The starting design was a 67-residue minibinder that laid two helices across strands and neighbouring loops of its target, small ribosomal subunit protein uS8 from the PVC group of bacteria. All structures were predicted, and the binding outcomes were computed from their interfaces rather than measured.

Target sequence: MSLSDPIADLLTRIRNAKSARHRFVVFRPSKVKLAVIKVLQENGFVGECLVNEEKREARLFLKYANGREPVLKGLKRMSSPSARQYVGYLEIPIVYGGMGVAIVSTSKGIRDGKAARRDRLGGELLCVVW

Starting design: GLEEEEEILIEEIIKLKEEIVRLMKENAGNPDEENEEDIKILQQDVAVLEEDLAENILKRLKKELQQ

In silico complex, binder last:
Amino acid sequence: MSLSDPIADLLTRIRNAKSARHRFVVFRPSKVKLAVIKVLQENGFVGECLVNEEKREARLFLKYANGREPVLKGLKRMSSPSARQYVGYLEIPIVYGGMGVAIVSTSKGIRDGKAARRDRLGGELLCVVW
Amino acid sequence: GLEEEEEILIEEIIKLKEEIVRLMKENAGNPDEENEEDIKILQQDVAVLEEDLAENILKRLKKELQQ
């Protein structure tokens, strides 16, 4: 599927795999997608990500608790190509009292909201997850 | 590289197969439609990963033979 919003495509693929209770999701890797995934991994929402450069494919393993409960409960695309959303470091949302994570594209790379706020970095609010 | 990916694939396959066995044992004692569907989904996922593993192993062996 050819999309103008590659991040939205990634989030949709994760959402669909989660709903179908698959243990991994397949997607076409890019620097931005892999950076978002790294933030998800660092926050414990998802597992390993295997990249096949030759086929230009990646597999992201999903985490489940108690056999069926996905660790990553929800995802919401915030900024989009048709409607960019920029926030200052004080405007970064606190997701579910800190139980979830905002993901922000800053001048120093893609960060979760806590790290961006700590470093006083604003940027494009890519998505929120919980 | 190929060896690290192979190790990760093997570990993930083992985890899924252990989950399948657990669900089959639970389903034998108390049949449950949701467990049966989960077993099917997990079996599909294992098949895909085993195909990936086989491809990875073949690539590694071909490189070794060319040396």

On the binder's first helix, Glu5, Ile8 and Leu9 gathered around target Leu50, Glu12 rested on target Phe61, and Leu16 met target Arg23. On the second, Asp45 hydrogen-bonded to target His22 and the backbone of target Arg23, while Val48 and Leu49 covered target Phe24. Salt bridges flanked this centre: binder Glu34 and Asp38 paired with target Arg21 and Arg68, and binder Asp52, Glu55 and Lys59 with target Arg59, Lys55 and Glu54, respectively. Each step changed the reference, meaning the best binder so far, and was compared with it.

In step 1, Glu12Tyr came out ahead in the prediction. The glutamate had only leaned on target Phe61. Tyrosine kept that contact, lay against target Glu48 and formed a hydrogen bond to its backbone. An aromatic ring tipped with a hydroxyl probably suited a site offering both a phenyl ring and a free backbone group, and removing a negative charge near Glu48 may also have helped. This variant became the reference.

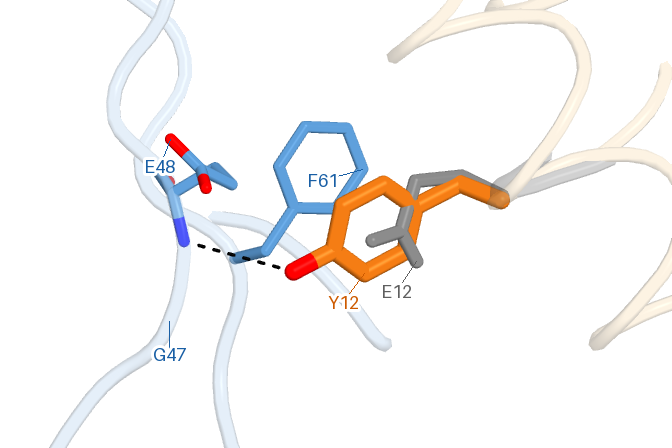
Glu12Tyr, with the old side chain in gray, the new one in orange, and target Gly47, Glu48 and Phe61 in blue. Throughout, dashed lines are the polar contacts of just the one model drawn; only those that persist from model to model count as bonds in the text.

Lys62Ala, in step 2, was predicted to bind about as well as the reference. Neither residue at this position, late in the second helix, made lasting contact with the target, which probably explains why the long charged side chain was dispensable. The change was not kept.

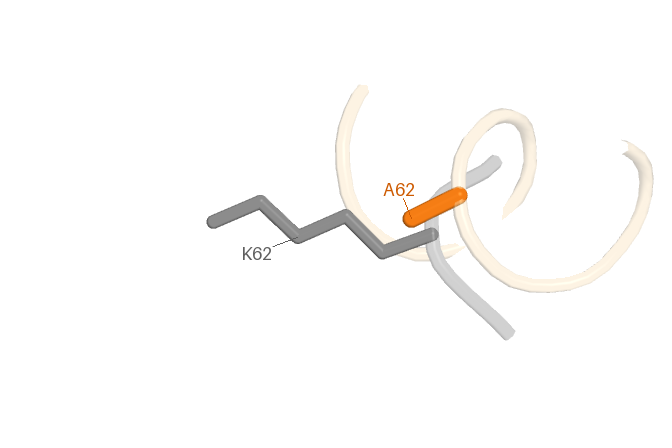
Lys62Ala, with no target residue near enough to be drawn.

Step 3 introduced Glu19Lys/Asp45Leu, which came out far behind in the prediction. Binder Glu19 had only grazed target Arg23 and Gly67, whereas Asp45 had hydrogen-bonded to the target's His22–Arg23 loop and rested against His22 and Phe24. The variant could not be placed on the target with confidence, so its contacts were unknown. Leucine's side chain cannot form hydrogen bonds, making it the likelier cause, although a lysine near target Arg23 could also have been unfavourable. Both changes were dropped.

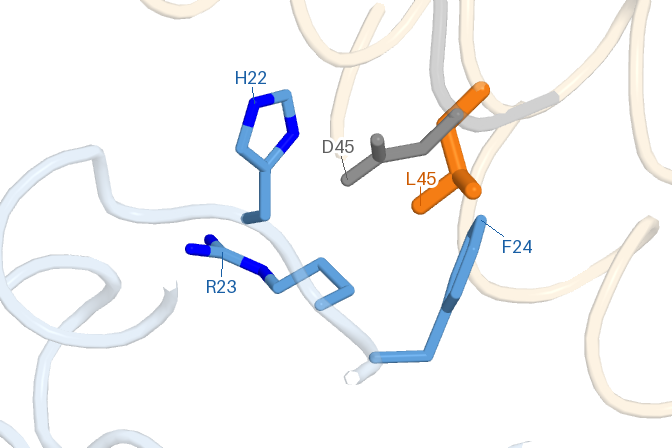
Asp45Leu, with the variant laid onto the earlier design's pose, beside target His22, Arg23 and Phe24.

The step 4 variant, Glu5Trp/Val48Gly, was predicted to bind worse. Despite its size, tryptophan only brushed target Leu50, on which the glutamate had rested. Glycine gave up the valine's contact with target Phe24, and binder Ile8 lost its contact with target Glu48. Thinner packing and glycine's tendency to loosen a helix were plausible causes, but the two changes were not tested separately. The reference stood.

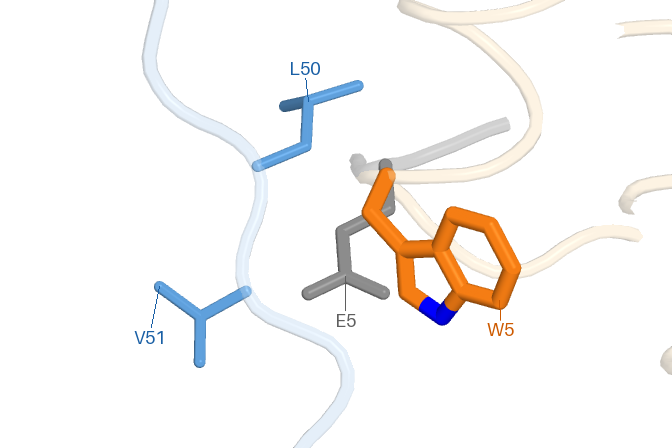
Glu5Trp beside target Leu50 and Val51.

With Leu16Thr/Val48Asp in step 5, the design was predicted to bind better. Threonine made only faint contact with target Arg23, where leucine had sat firmly. Aspartate preserved the valine's contact with target Phe24 and added a salt bridge to target Arg59. Elsewhere, binder Leu49 settled against Arg59, and binder Glu34 gained a salt bridge to target Arg21 that the reference lacked. The new charge pair at position 48 was a plausible source of the gain, although neither change was isolated. Both were carried forward with Tyr12 as the new reference.

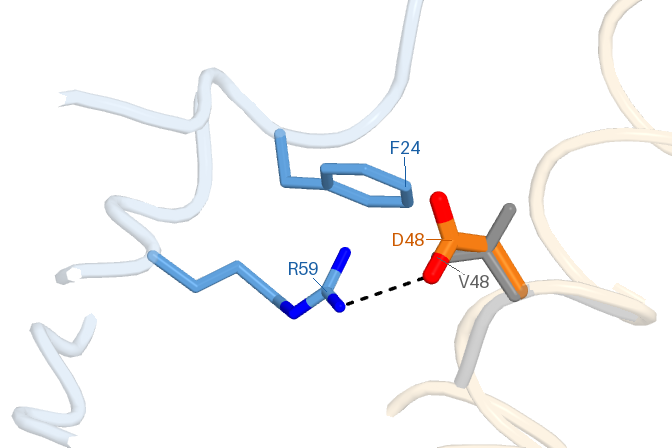
Val48Asp with target Phe24 and Arg59.

In step 6, Leu23Tyr came out level in the prediction. The larger side chain on the first helix lay against target Arg68, which leucine had scarcely reached, and binder Glu19 gained a salt bridge to target Arg23. The contacts did not explain why these additions brought no benefit, and Leu23 was retained.

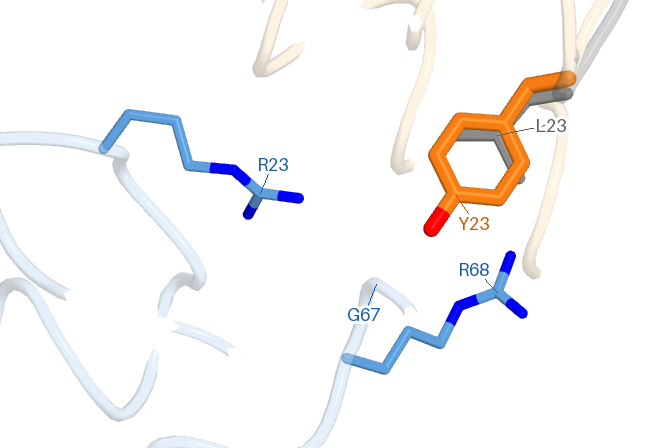
Leu23Tyr near target Arg23, Gly67 and Arg68.

Ile41Thr, in step 7, left predicted binding essentially unchanged. Both side chains rested on target His22 from the second helix. Threonine shares isoleucine's branched shape but is smaller and more polar, suggesting that this contact did not need the full hydrophobic side chain. The reference kept Ile41.

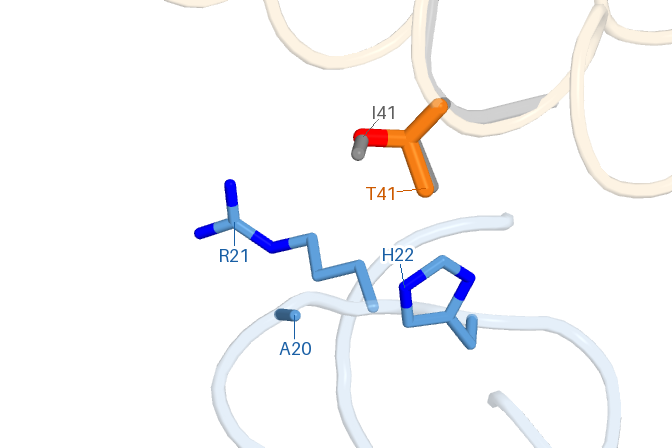
Ile41Thr beside target Ala20, Arg21 and His22.

Step 8 tested Asp45Trp, which was predicted to bind far worse. The aspartate had hydrogen-bonded to target His22 and the Arg23 backbone; with tryptophan, no reliable arrangement of the complex emerged. A bulky ring probably could neither fit against this loop nor replace the carboxylate as a hydrogen-bond acceptor. The change was discarded, having shown that altering position 45 alone could upset the modelled interface.

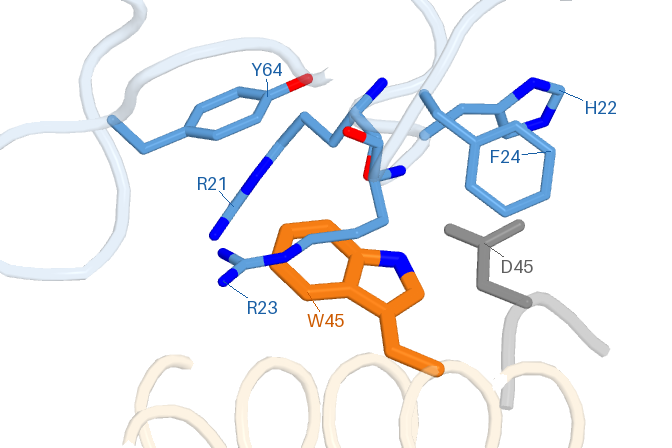
Asp45Trp among target Arg21, His22, Arg23, Phe24 and Tyr64.

The prediction for Lys59Gln in step 9 was about even with the reference. There, binder Lys59 no longer held the salt bridge of the starting design and only skimmed target Asn52 and Glu54. Glutamine formed a hydrogen bond to Glu54, but such a bond at the rim of an interface competes with water and may have been worth little. It was not carried forward.

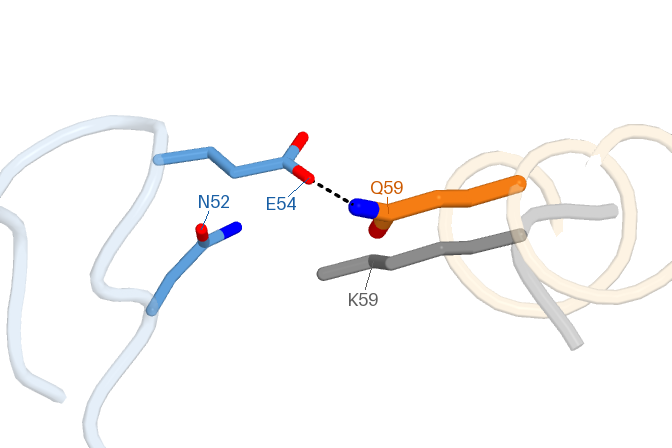
Lys59Gln with target Asn52 and Glu54.

In step 10, Glu19Gln was predicted to bind neither better nor worse. The amide lay against target Gly67 just as the acid had, while binder Thr16 and Asp45 gained close contact with target Arg23. The negative charge at position 19 therefore appeared unnecessary. The reference was unchanged.

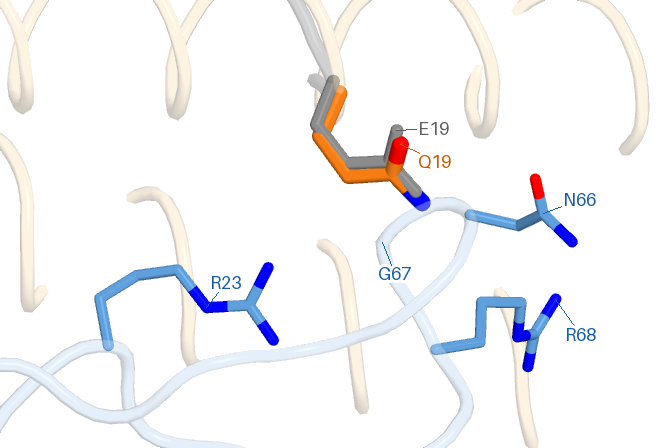
Glu19Gln near target Arg23, Asn66, Gly67 and Arg68.

Asp45Glu, in step 11, came out far behind in the prediction. Glutamate reproduced the aspartate's hydrogen bonds to target His22 and the Arg23 backbone, along with its contacts with His22 and Phe24, and binder Thr16 gained contact with target Arg23. The contacts alone thus did not explain the loss. One inference, consistent with the leucine and tryptophan variants, was that the site required aspartate's short reach as well as its carboxylate, so that even one extra methylene strained the fit. Asp45 stayed.

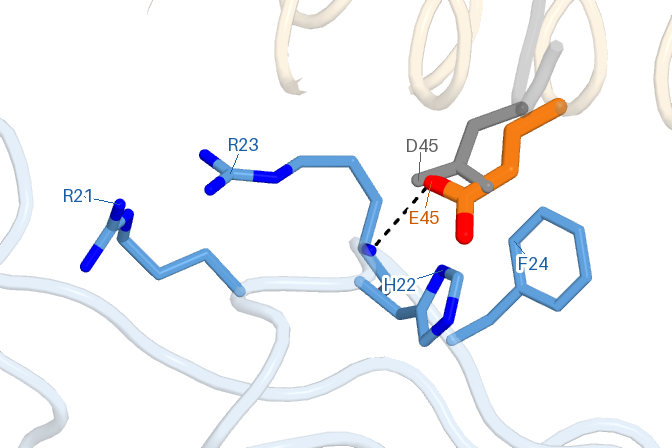
Asp45Glu beside target Arg21, His22, Arg23 and Phe24.

Step 12 combined two conservative changes, Ile8Val/Asp52Glu, and came out on a par with the reference in the prediction. Valine kept the isoleucine's contacts with target Glu48 and Leu50, glutamate kept the salt bridge to target Arg59, and binder Glu34 gained packing against target Arg21. The same lengthening that had been costly at position 45 was tolerated here, perhaps because a flexible arginine can adjust more readily than a backbone. Neither change was kept.

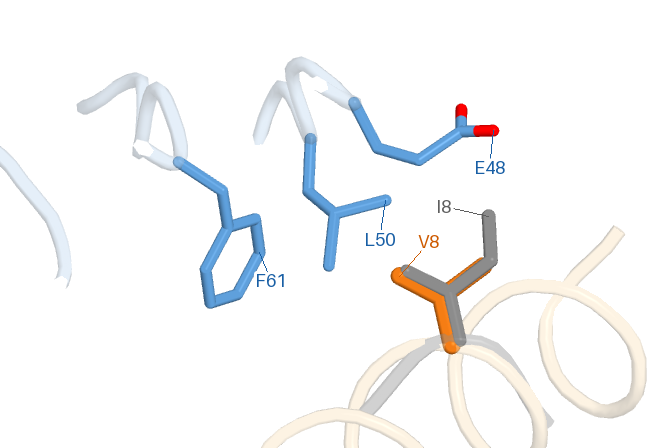
Ile8Val with target Glu48, Leu50 and Phe61.

In step 13, Asp52Tyr made no clear difference to predicted binding. The salt bridge to target Arg59 gave way to ring contacts with target Leu50, Asn52 and Arg59, and binder Leu49 lost its contact with that arginine. Broader packing may have offset the missing charge pair, particularly with binder Asp48 still available to partner Arg59. The reference retained Asp52.

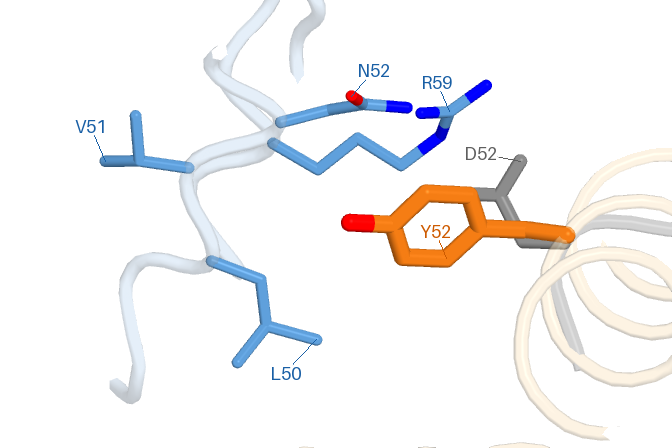
Asp52Tyr among target Leu50, Val51, Asn52 and Arg59.

Glu19Gln/Ile41Thr, in step 14, was predicted to bind much like the reference. Threonine again held the contact with target His22. Glutamine only grazed target Arg23, Gly67 and Arg68, where glutamate had rested on Gly67, and binder Thr16 gained contact with Arg23. Two individually neutral changes thus stayed neutral together, and neither was adopted.

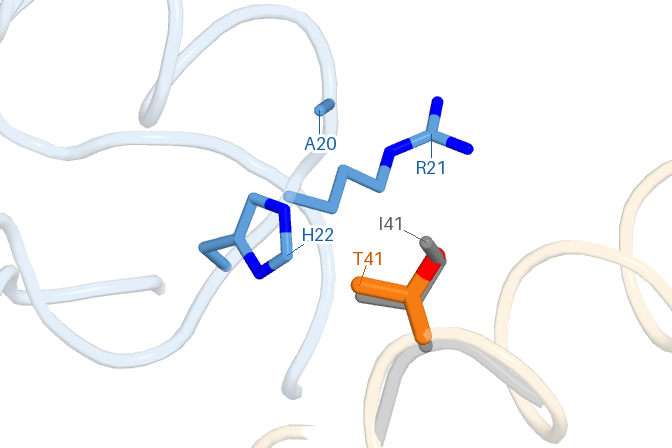
Ile41Thr in the paired variant, with target Ala20, Arg21 and His22.

Step 15 placed two aromatic residues on the first helix, Arg22Tyr/Leu23Phe, and the design came out level in the prediction. Tyrosine lost the arginine's faint contact with target Asn66, while phenylalanine lay against target Gly67 and Arg68, extending the leucine's marginal contact. Binder Glu19 gained a salt bridge to target Arg23, and binder Glu34 settled against target Arg21 and Arg68. As in step 6, more contact around this loop brought no predicted advantage, and the reference stood.

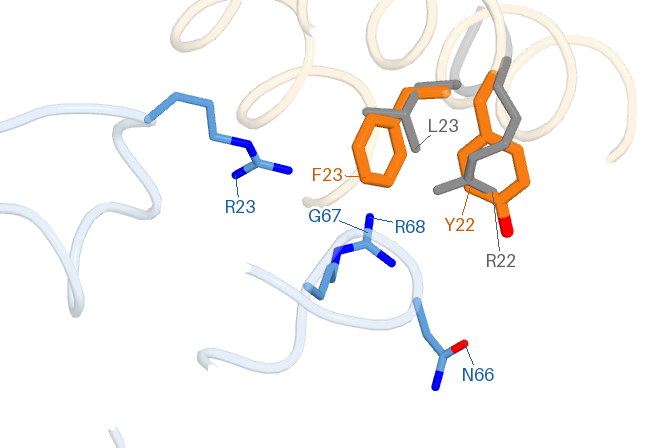
Arg22Tyr/Leu23Phe near target Arg23, Asn66, Gly67 and Arg68.

For Asn35Tyr in step 16, predicted binding was about the same. The asparagine's hydrogen bond to target Arg68 was replaced by ring packing against that residue. Binder Glu34 gained a salt bridge to Arg68, while binder Tyr12 lost its hydrogen bond to the backbone of target Glu48. These gains and losses may have cancelled, and the change was set aside.

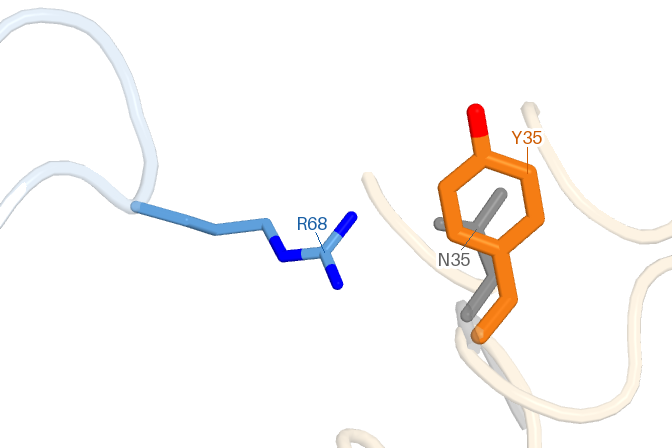
Asn35Tyr beside target Arg68.

In step 17, Ile41Val roughly matched the reference in the prediction. Valine rested on target His22 as isoleucine had, supporting the inference from threonine that a smaller branched side chain was sufficient here. Ile41 remained.

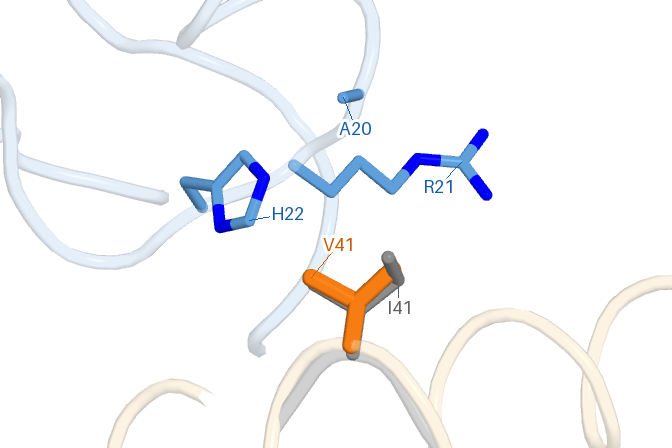
Ile41Val with target Ala20, Arg21 and His22.

Tyr12Phe/Thr16Gln, in step 18, was predicted to bind worse. Phenylalanine still met target Phe61 and now reached target Arg23, but it lost both the tyrosine's contact with target Glu48 and the backbone hydrogen bond. Glutamine lay more firmly against Arg23 than threonine had. Binder Asp52 gained packing against target Arg59, but binder Leu9 parted from target Leu50, and binder Leu49 from target Arg59 and Phe61. The tyrosine hydroxyl may have helped seat the helices, although the glutamine could also have shifted them, and step 16 had lost the same hydrogen bond without a net cost. Both changes were dropped.

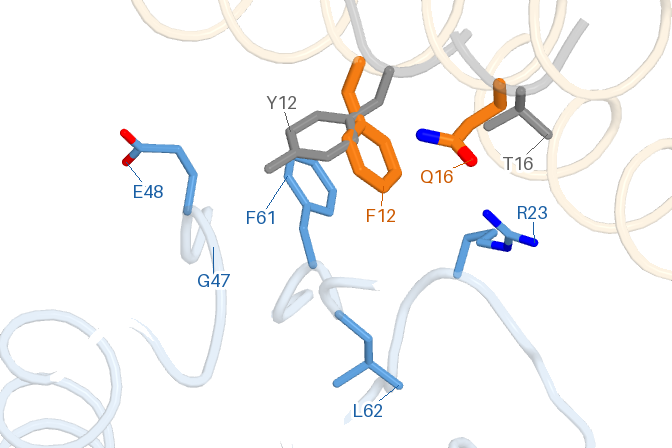
Tyr12Phe/Thr16Gln with target Arg23, Gly47, Glu48, Phe61 and Leu62.

In step 19, Glu19Ser/Ile41Tyr came out far behind in the prediction. Serine traded the glutamate's contact with target Gly67 for a hydrogen bond to target Arg23. Tyrosine kept the contact with target His22 and extended to target Ala20, while binder Tyr12 lost its hydrogen bond to target Glu48. The local contacts did not account for so large a loss. Since smaller residues had been tolerated at position 41, the bulky ring may have displaced the binder, but a role for serine could not be excluded. The variant was not kept.

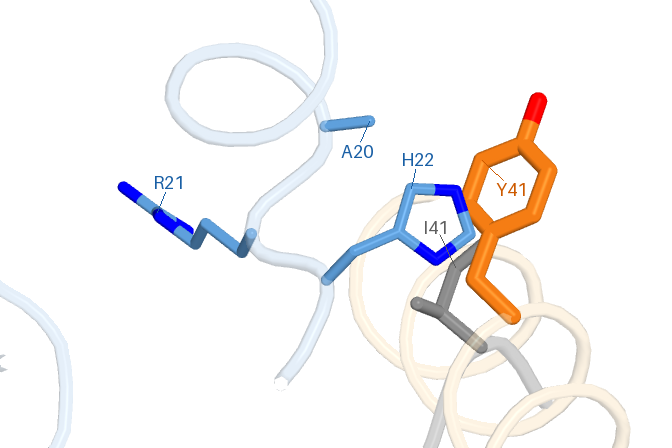
Ile41Tyr beside target Ala20, Arg21 and His22.

The best design overall was the reference established in step 5, carrying Glu12Tyr/Leu16Thr/Val48Asp. It was predicted to bind far better than the starting design, and its interface was modelled with confidence.

Final design: GLEEEEEILIEYIIKTKEEIVRLMKENAGNPDEENEEDIKILQQDVADLEEDLAENILKRLKKELQQ

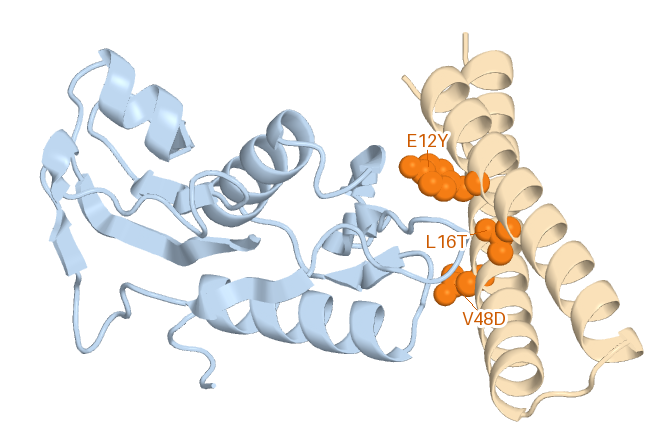
The whole final complex, with the target in pale blue, the binder in pale orange, and the side chains changed by Glu12Tyr/Leu16Thr/Val48Asp as orange spheres.

Taken together, the predictions favoured a binder anchored by aspartate at position 45, hydrogen-bonded to target His22 and the Arg23 backbone. They also favoured tyrosine at position 12, spanning target Phe61 and the Glu48 backbone, and aspartate at position 48, between target Phe24 and Arg59, in combination with threonine at position 16. Around these, hydrophobic binder residues at 8, 9 and 49 covered target Leu50, Phe24 and Phe61, and acidic ones at 34, 38, 52 and 55 met target Arg21, Arg68, Arg59 and Lys55, although most of these supporting positions were never varied. Position 52 also accepted tyrosine, and position 41 accepted isoleucine, valine or threonine.

The predictions argued most strongly against replacing binder Asp45, even with glutamate. They also disfavoured Glu19Ser/Ile41Tyr and, less severely, Glu5Trp/Val48Gly and Tyr12Phe/Thr16Gln. These pairs suggested, without isolating the causes, that a binder should avoid a bulky ring at position 41, glycine at 48 and loss of the hydroxyl at 12. Extra contacts at the rim, around target Gly67, Arg68 or Glu54, brought no predicted gain.